# Redesigning a minibinder for dihydroneopterin aldolase

The target is 7,8-dihydroneopterin aldolase from Coccomyxa.

Target sequence: MQTVVPTHRRYATGVIVPGIPAGPDKIHLNGLVFHGYHGVLPEENKLGQKFVVDAQLFCDLQTPGLSDELVDTVDYAAVYKDIKLIMEGKPHKLLESVAEDIAGTVLQDYEKVLGIKIKIQKPQVAIEGVVKYLGVEVERYRHDHDDIP

Starting binder: LRELAKQGVAILLLGSYESYAEVRAFLQEQIDEADAYAERNGPESVEDDDKDRYEVRKAAVAVVDELEAAQ

In silico complex, binder last:
């Protein structure tokens, strides 16, 4: 009866019927602003710009909600630091690549995170009109190379 | 160089910073940090990409000054 983090509890504000998938609880890291150099344009790579990241970490929040213990939840301050390192680090050409790098890193390093949704926006666009932001949004789930990732 | 700096300043003003003063302050801070790094570690320690960004930032400060004066 080895217990593993309940990966199948999604809407865990009450009893989950066994065998029926529930939607995940989420931790939100919204409105994260970083100065980065991502992009294909030389001016983006040289002077950079501010990017906005919204992240949702899909994880069990019932356990830490009942215990009121910081150790039972995802260390989202650490997740923030990992996002910061990528956003402010080596330039990527595509926001899709940045998002993939973030998602891969978080899923690899935080076992309690069952999935992650990442939205990255850059605040400037000059595509035939006035667009305040352009961005990508990706959603990735832990896939299993062993019994438990 | 100057056209690249113009394009970069335009991007910074579009949504990253709210004023010429804020853009100038950011650019100058980066220039000052680069100068301090080179002073501490010697100019040969500065990587090519960092040298390139430095020169573009200096050109961008001049662009900001020109744009502000033209208001």
């Amino acid at each position: 009866m080895q217990t593993v983090v309940p990966t199948h509890r999604r809407y865990a504000t009450g009893v989950i019927v066994p065998g029926i998938p529930a939607g995940p609880d989420k931790i939100h890291l919204n409105g994260l602003v970083f100065h980065g150099y991502h992009g294909v344009l030389p001016e983006e790579n040289k002077l950079g710009q501010k990017f906005v990241v919204d992240a949702q970490l899909f994880c069990d929040l019932q356990t830490p909600g009942l215990s009121d213990e910081l150790v039972d939840t995802v260390d989202y301050a650490a997740v923030y630091k990992d996002i910061k390192l990528i956003m402010e680090g080596k330039p990527h050409k595509l926001l899709e690549s940045v998002a993939e790098d973030i998602a891969g890193t978080v899923l690899q390093d935080y076992e309690k995170v069952l999935g992650i949704k990442i939205k990255i926006q850059k605040p400037q666009v000059a595509i035939e009109g006035v667009v305040k932001y352009l961005g990508v949004e990706v959603e990735r789930y832990r896939h299993d190379h062993d019994d438990i990732p | 160089l100057r056209e690249l700096a113009k394009q970069g300043v335009a991007i910074l003003l579009l949504g990253s910073y709210e004023s010429y003063a804020e853009v100038r302050a950011f650019l100058q801070e980066q220039i000052d940090e680069a100068d301090a790094y080179a002073e501490r570690n010697g100019p040969e320690s500065v990587e090519d990409d960092d040298k390139d960004r430095y020169e573009v930032r200096k050109a961008a400060v001049a662009v900001v000054d020109e744009l502000e004066a033209a208001q």

All structures and binding changes here come from a model's predictions for each variant, and none is measured.

## S to V at position 16

Q: The starting binder is our template. In its first helix, S16 touches target K50 and hydrogen-bonds to its backbone. What does valine do?

A: Predicted affinity is lower, with no reliable pose. Valine lacks a hydroxyl, which this binding arrangement may need.

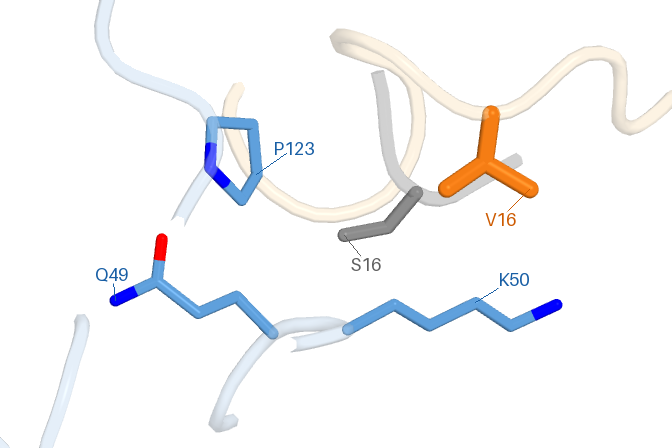
S to V at position 16 near target Q49, K50 and P123, with the old side chain gray, the new orange and the target blue. In every panel, a dashed line is a polar contact in that particular model; a bond that most other predictions lack is treated as absent in the text.

## L to Y at position 4, G to F at position 15

Q: In the first helix, L4 meets target P42 and E43, while G15 grazes target P123. What if both become aromatic?

A: Predicted affinity falls sharply, and the binder's placement is uncertain. Either ring could crowd the interface.

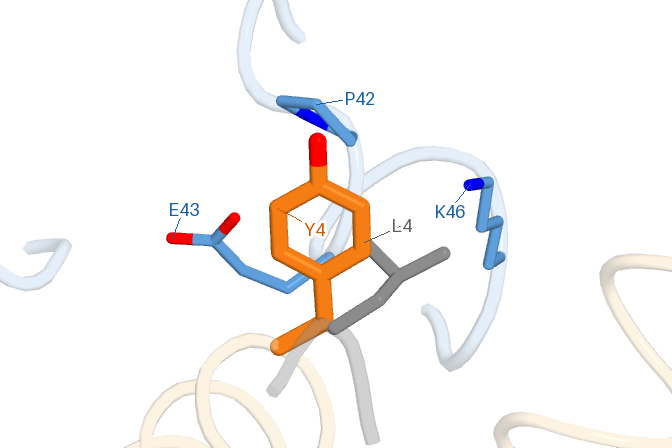
L to Y at position 4, beside target P42, E43 and K46.

## L to A at position 12

Q: Binder L12 rests against target L47. How does alanine compare?

A: This candidate has lower predicted affinity and no dependable pose. A methyl group probably supplies too little hydrophobic contact.

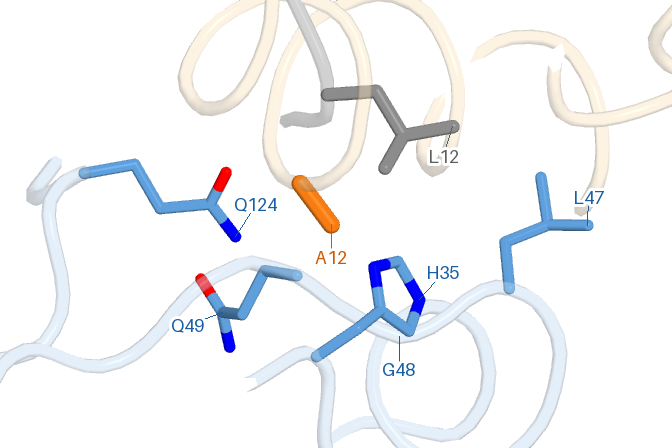
L to A at position 12, overlaid on the template's pose near target H35 and L47.

## V to L at position 56

Q: V56, in the binder's third helix, contacts target K46 and L47. What does one more carbon do?

A: Predicted affinity is much lower. The model finds no convincing pose, perhaps because leucine overfills a snug space.

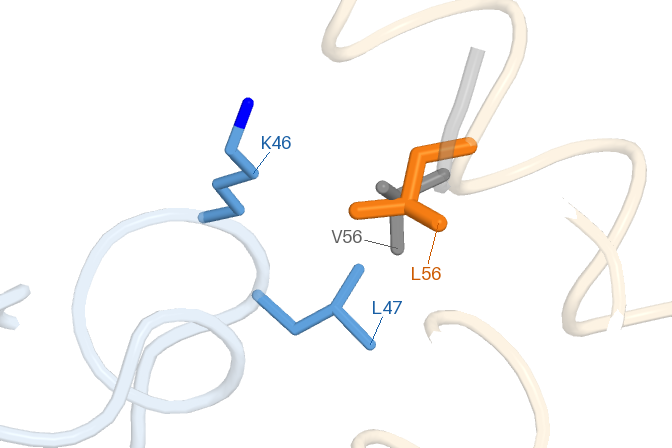
V to L at position 56, with target K46 and L47.

## D to R at position 52

Q: D52, also in the third helix, forms a salt bridge with target K46. What follows from reversing its charge?

A: Predicted affinity drops steeply, leaving the pose unresolved. Attraction to the lysine presumably becomes repulsion.

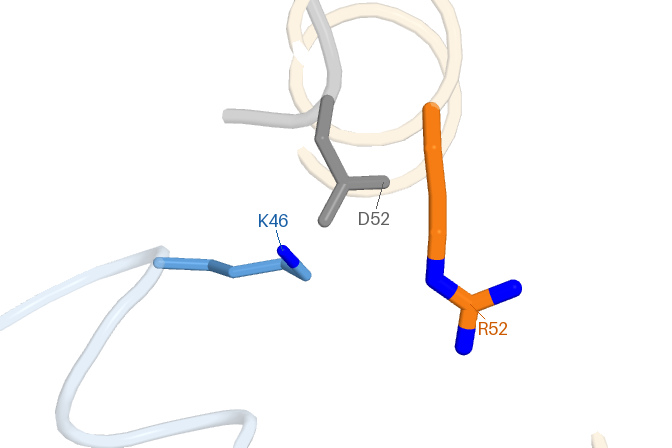
D to R at position 52, beside target K46.

## L to F at position 12, S to E at position 16

Q: Binder L12 touches target L47, and binder S16 bonds to the backbone of target K50. How do a ring and an acid fare?

A: The pair lowers predicted affinity and yields no trustworthy pose. Added bulk or the missing hydroxyl could be responsible.

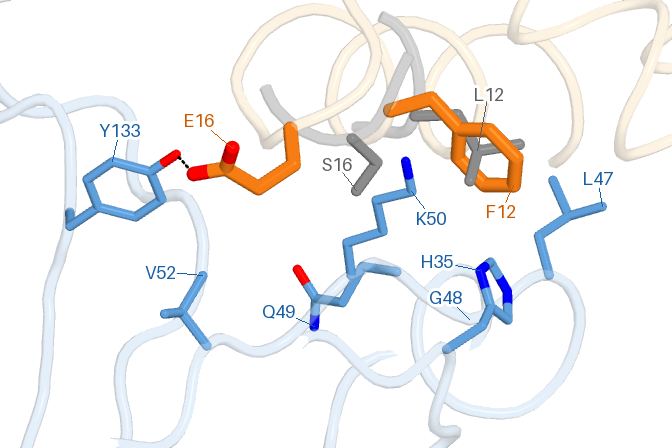
L to F at position 12 and S to E at position 16, near target H35, L47 and K50.

## R to E at position 53

Q: From the third helix, R53 lies against target Y37 and K46 and hydrogen-bonds to the backbone of N45. Can glutamate stand in?

A: Predicted affinity is lower, and docking is uncertain. Although its charge complements K46, glutamate likely lacks arginine's reach and cannot donate that bond.

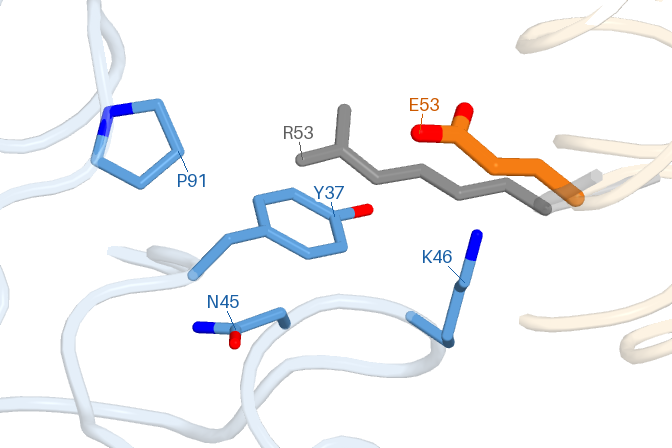
R to E at position 53, among target Y37, N45 and K46.

## A to V at position 60

Q: Farther along that helix, A60 touches target L47. What about a larger hydrophobic group?

A: A large loss of predicted affinity follows, without a settled pose. Branched valine may not fit, and it also favors helices less than alanine does.

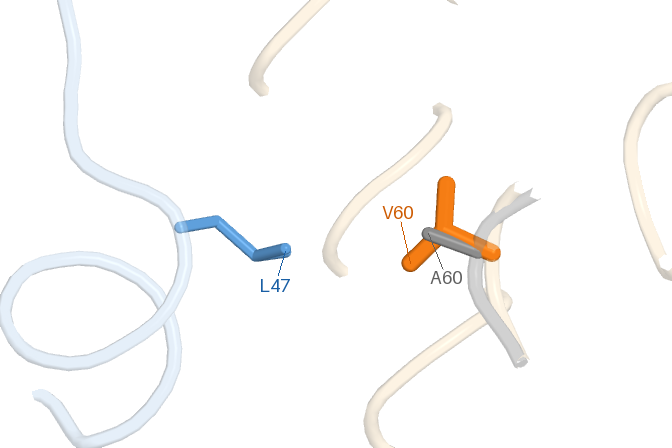
A to V at position 60, facing target L47.

## R to Q at position 57

Q: R57, in the third helix, hydrogen-bonds to target Y37 and touches L47. What happens with shorter, neutral glutamine?

A: Predicted affinity is higher, so this candidate becomes the template. Q57 keeps the L47 contact but not the hydrogen bond. Binder S16 and Y17 gain packing against target Q49 and H35 respectively, while binder D52 loses its packing against K46. Removing a positive charge near target K46 may help, though the contacts give no clear explanation.

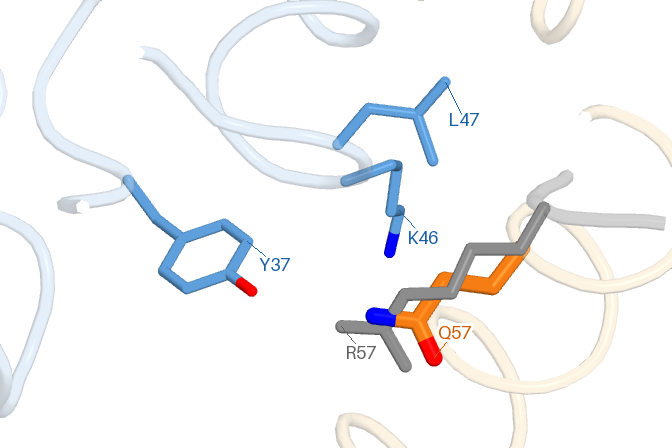
R to Q at position 57, with target Y37, K46 and L47.

## L to K at position 14, R to L at position 53

Q: L14, in the first helix, meets target P123 and Q124. Binder R53 engages target Y37, K46 and the N45 backbone. What if one gains a charge and the other loses it?

A: Predicted affinity is far lower, with no credible pose. Leucine cannot make arginine's hydrogen bond, but the lysine may also contribute.

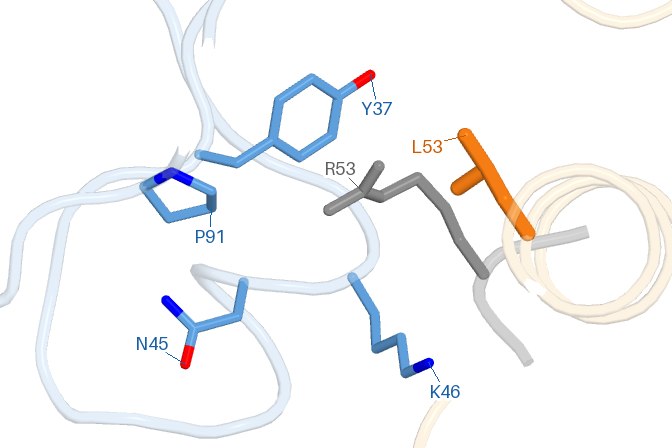
R to L at position 53, near target Y37, N45 and K46.

## L to R at position 14, F to P at position 26

Q: Binder L14 contacts target P123 and Q124, and F26, in the second helix, contacts target H35. What do arginine and proline bring?

A: They bring much lower predicted affinity and an uncertain placement. Proline may disrupt the helix, or arginine may suit a hydrophobic contact poorly.

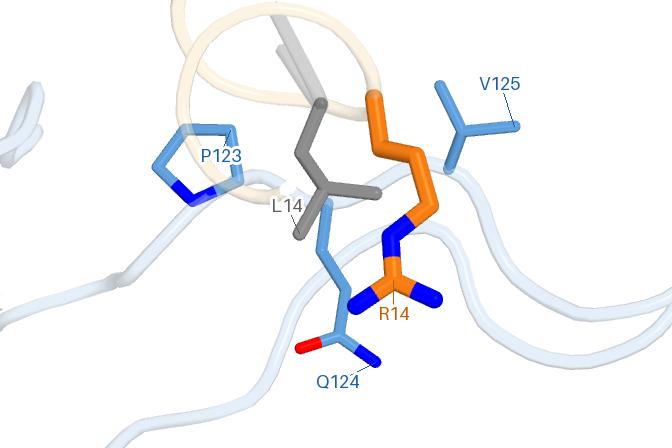
L to R at position 14, beside target P123, Q124 and V125.

## V to L at position 56, with Q57 present

Q: Binder V56 still touches target K46 and L47. Does leucine behave differently one turn from Q57?

A: Again predicted affinity falls sharply and no reliable pose emerges. Shortening the neighbor apparently makes no room.

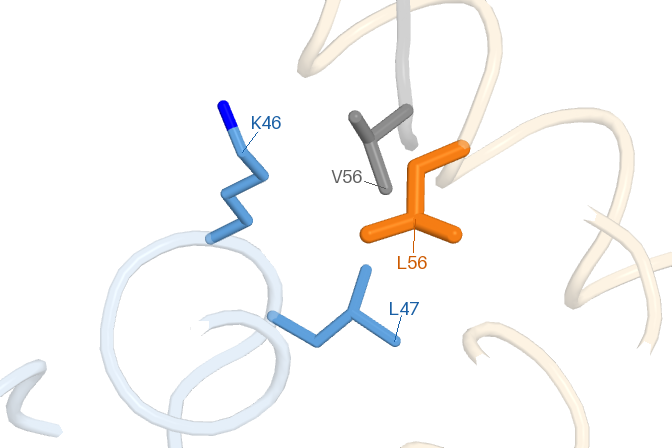
V to L at position 56, against target K46 and L47.

## L to M at position 12

Q: Binder L12 leans on target L47. How does flexible methionine do?

A: Predicted affinity is lower. M12 only brushes target H35, L47 and G48, suggesting a looser fit. Binder S16 loses its contact with target Q49, although binder E22 gains a salt bridge to target K50.

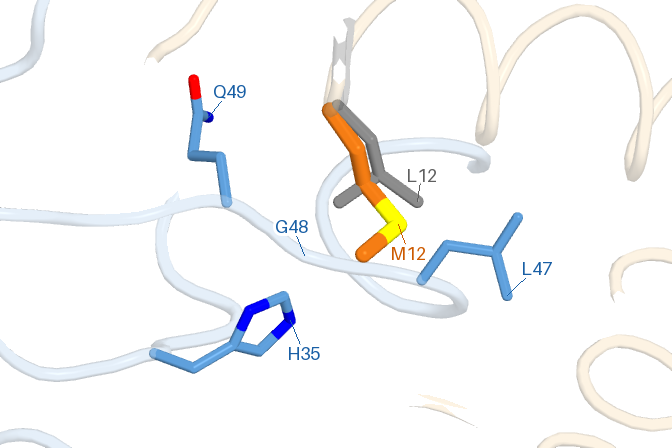
L to M at position 12, near target H35, L47 and G48.

## G to A at position 8, S to V at position 16

Q: G8, in the first helix, grazes target E43 and L47. Binder S16 touches target Q49 and K50 and bonds to the latter's backbone. What do these replacements do together?

A: Predicted affinity is much higher, and both carry into the new template. The pose shifts: V16 meets target V33, H35 and K50, while A8 just brushes L47. Binder L4, Q7 and I11 gain contact with L47, as L4 leaves target P42 and E43, and Q7 leaves E43.

Alanine may steady the helix while valine finds hydrophobic company. Valine alone lowered predicted affinity on the starting binder, so context seems to matter, and neither replacement earns sole credit.

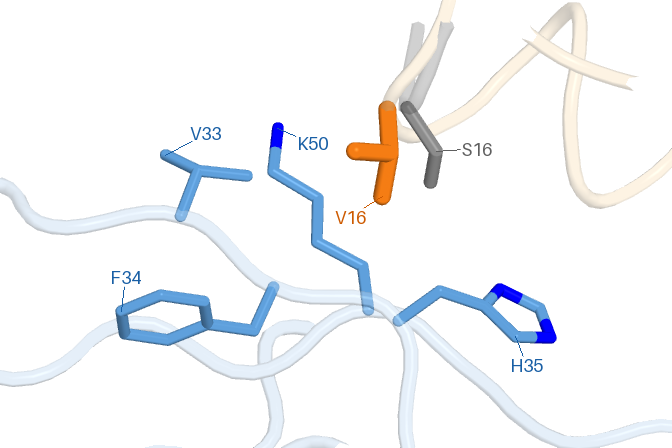
S to V at position 16, with the old binder overlaid on the new pose near target V33, H35 and K50.

## L to F at position 12, D to Q at position 50

Q: Binder L12 now rests on target H35, while D50, in the third helix, has no lasting target contact. What do phenylalanine and glutamine change?

A: The candidate's predicted affinity is far lower, and its pose is unresolved. The ring may crowd H35, but an indirect effect of glutamine remains possible.

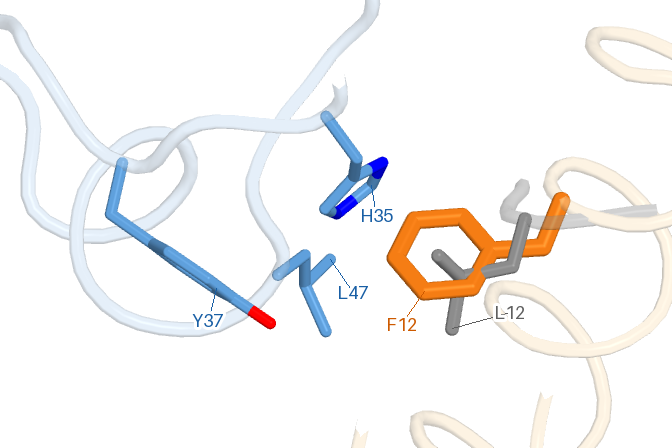
L to F at position 12, overlaid on the template's pose near target H35, Y37 and L47.

## R to S at position 53

Q: Binder R53 now touches target P91 as well as Y37 and K46, and still bonds to the N45 backbone. What does serine do here?

A: Predicted affinity drops steeply, with no dependable pose. Serine is probably too short to span these partners.

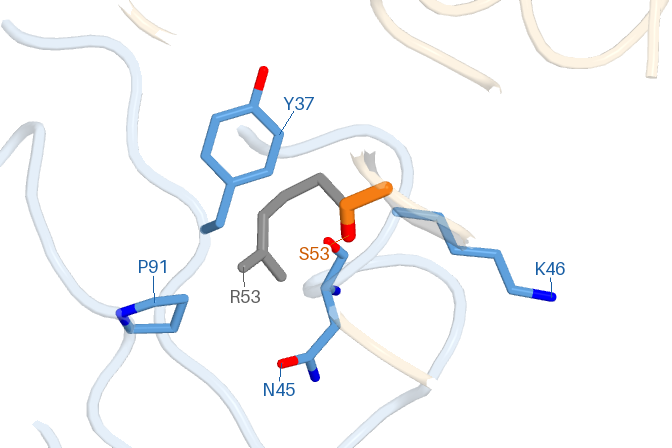
R to S at position 53, overlaid on the template's pose among target Y37, N45, K46 and P91.

## L to Q at position 12, F to H at position 26

Q: Binder L12 contacts target H35, and binder F26 contacts target H35, Y37 and E88. How do more polar side chains compare?

A: Predicted affinity is much lower. Both still reach H35, and H26 keeps E88 but loses Y37. Binder L4, Q7 and I11 all leave target L47. New contacts, including binder V9 with L47 and L13 with H35, apparently cannot make up for the lost hydrophobic packing.

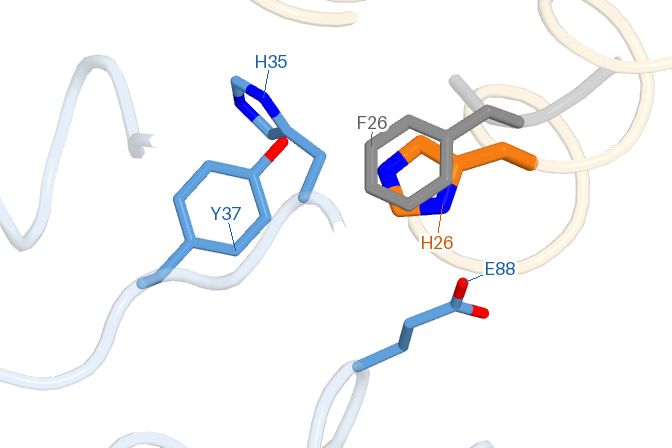
F to H at position 26, with target H35, Y37 and E88.

## L to M at position 12, F to I at position 26

Q: Binder L12 and F26 share target H35, with F26 also reaching Y37 and E88. What if both replacements stay hydrophobic?

A: Predicted affinity falls a long way. M12 keeps H35, but I26 only skims target K84 and E88. Binder Q30 trades its hydrogen bond with the E88 backbone for one with Y37, and binder Q7 leaves target L47. Losing the flat ring plausibly matters, though methionine may share the cost.

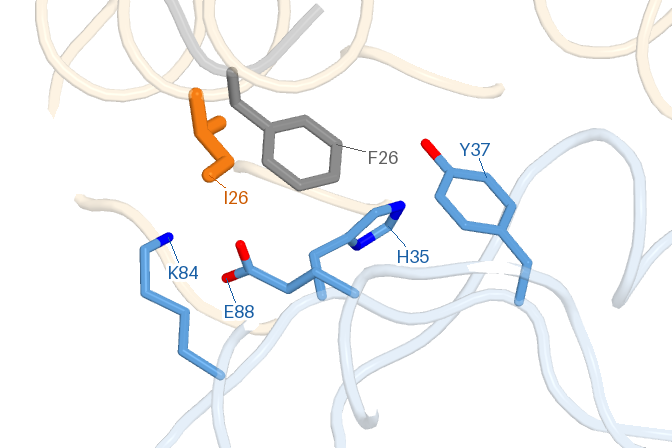
F to I at position 26, near target H35, Y37, K84 and E88.

## What the target wants

The best design carries G to A at position 8, S to V at position 16 and R to Q at position 57. Its predicted affinity is much higher than the starting binder's, and its interface is modelled with confidence.

Final binder: LRELAKQAVAILLLGVYESYAEVRAFLQEQIDEADAYAERNGPESVEDDDKDRYEVQKAAVAVVDELEAAQ

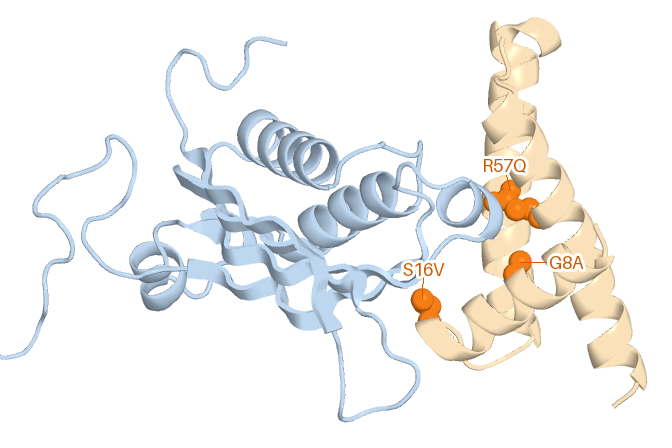
The final complex, with the target pale blue, the binder pale orange and the changed side chains as orange spheres.

The predictions favor covering target L47 with binder L4, Q7 and I11, and target H35 with binder I11, L12, V16 and F26. Leucine fares best among the residues tried at position 12, and valine at 16 is favored alongside A8 and Q57. Position 26 appears to need a hydrophobic ring spanning target H35, Y37 and E88.

Among the binder's polar residues, the predictions favor long R53 reaching the target's N45 backbone and acidic D52 beside target K46. Neutral Q57 hydrogen-bonds to target Y37 in the final pose, and binder Q30 to the E88 backbone.

They disfavor a positive charge at binder position 52, shorter side chains at 53 and, at least in the earlier pose, extra bulk at 56 or 60. Charge at 14, proline at 26 and rings at 4 and 15 also look unfavorable, though each was tried only in a pair.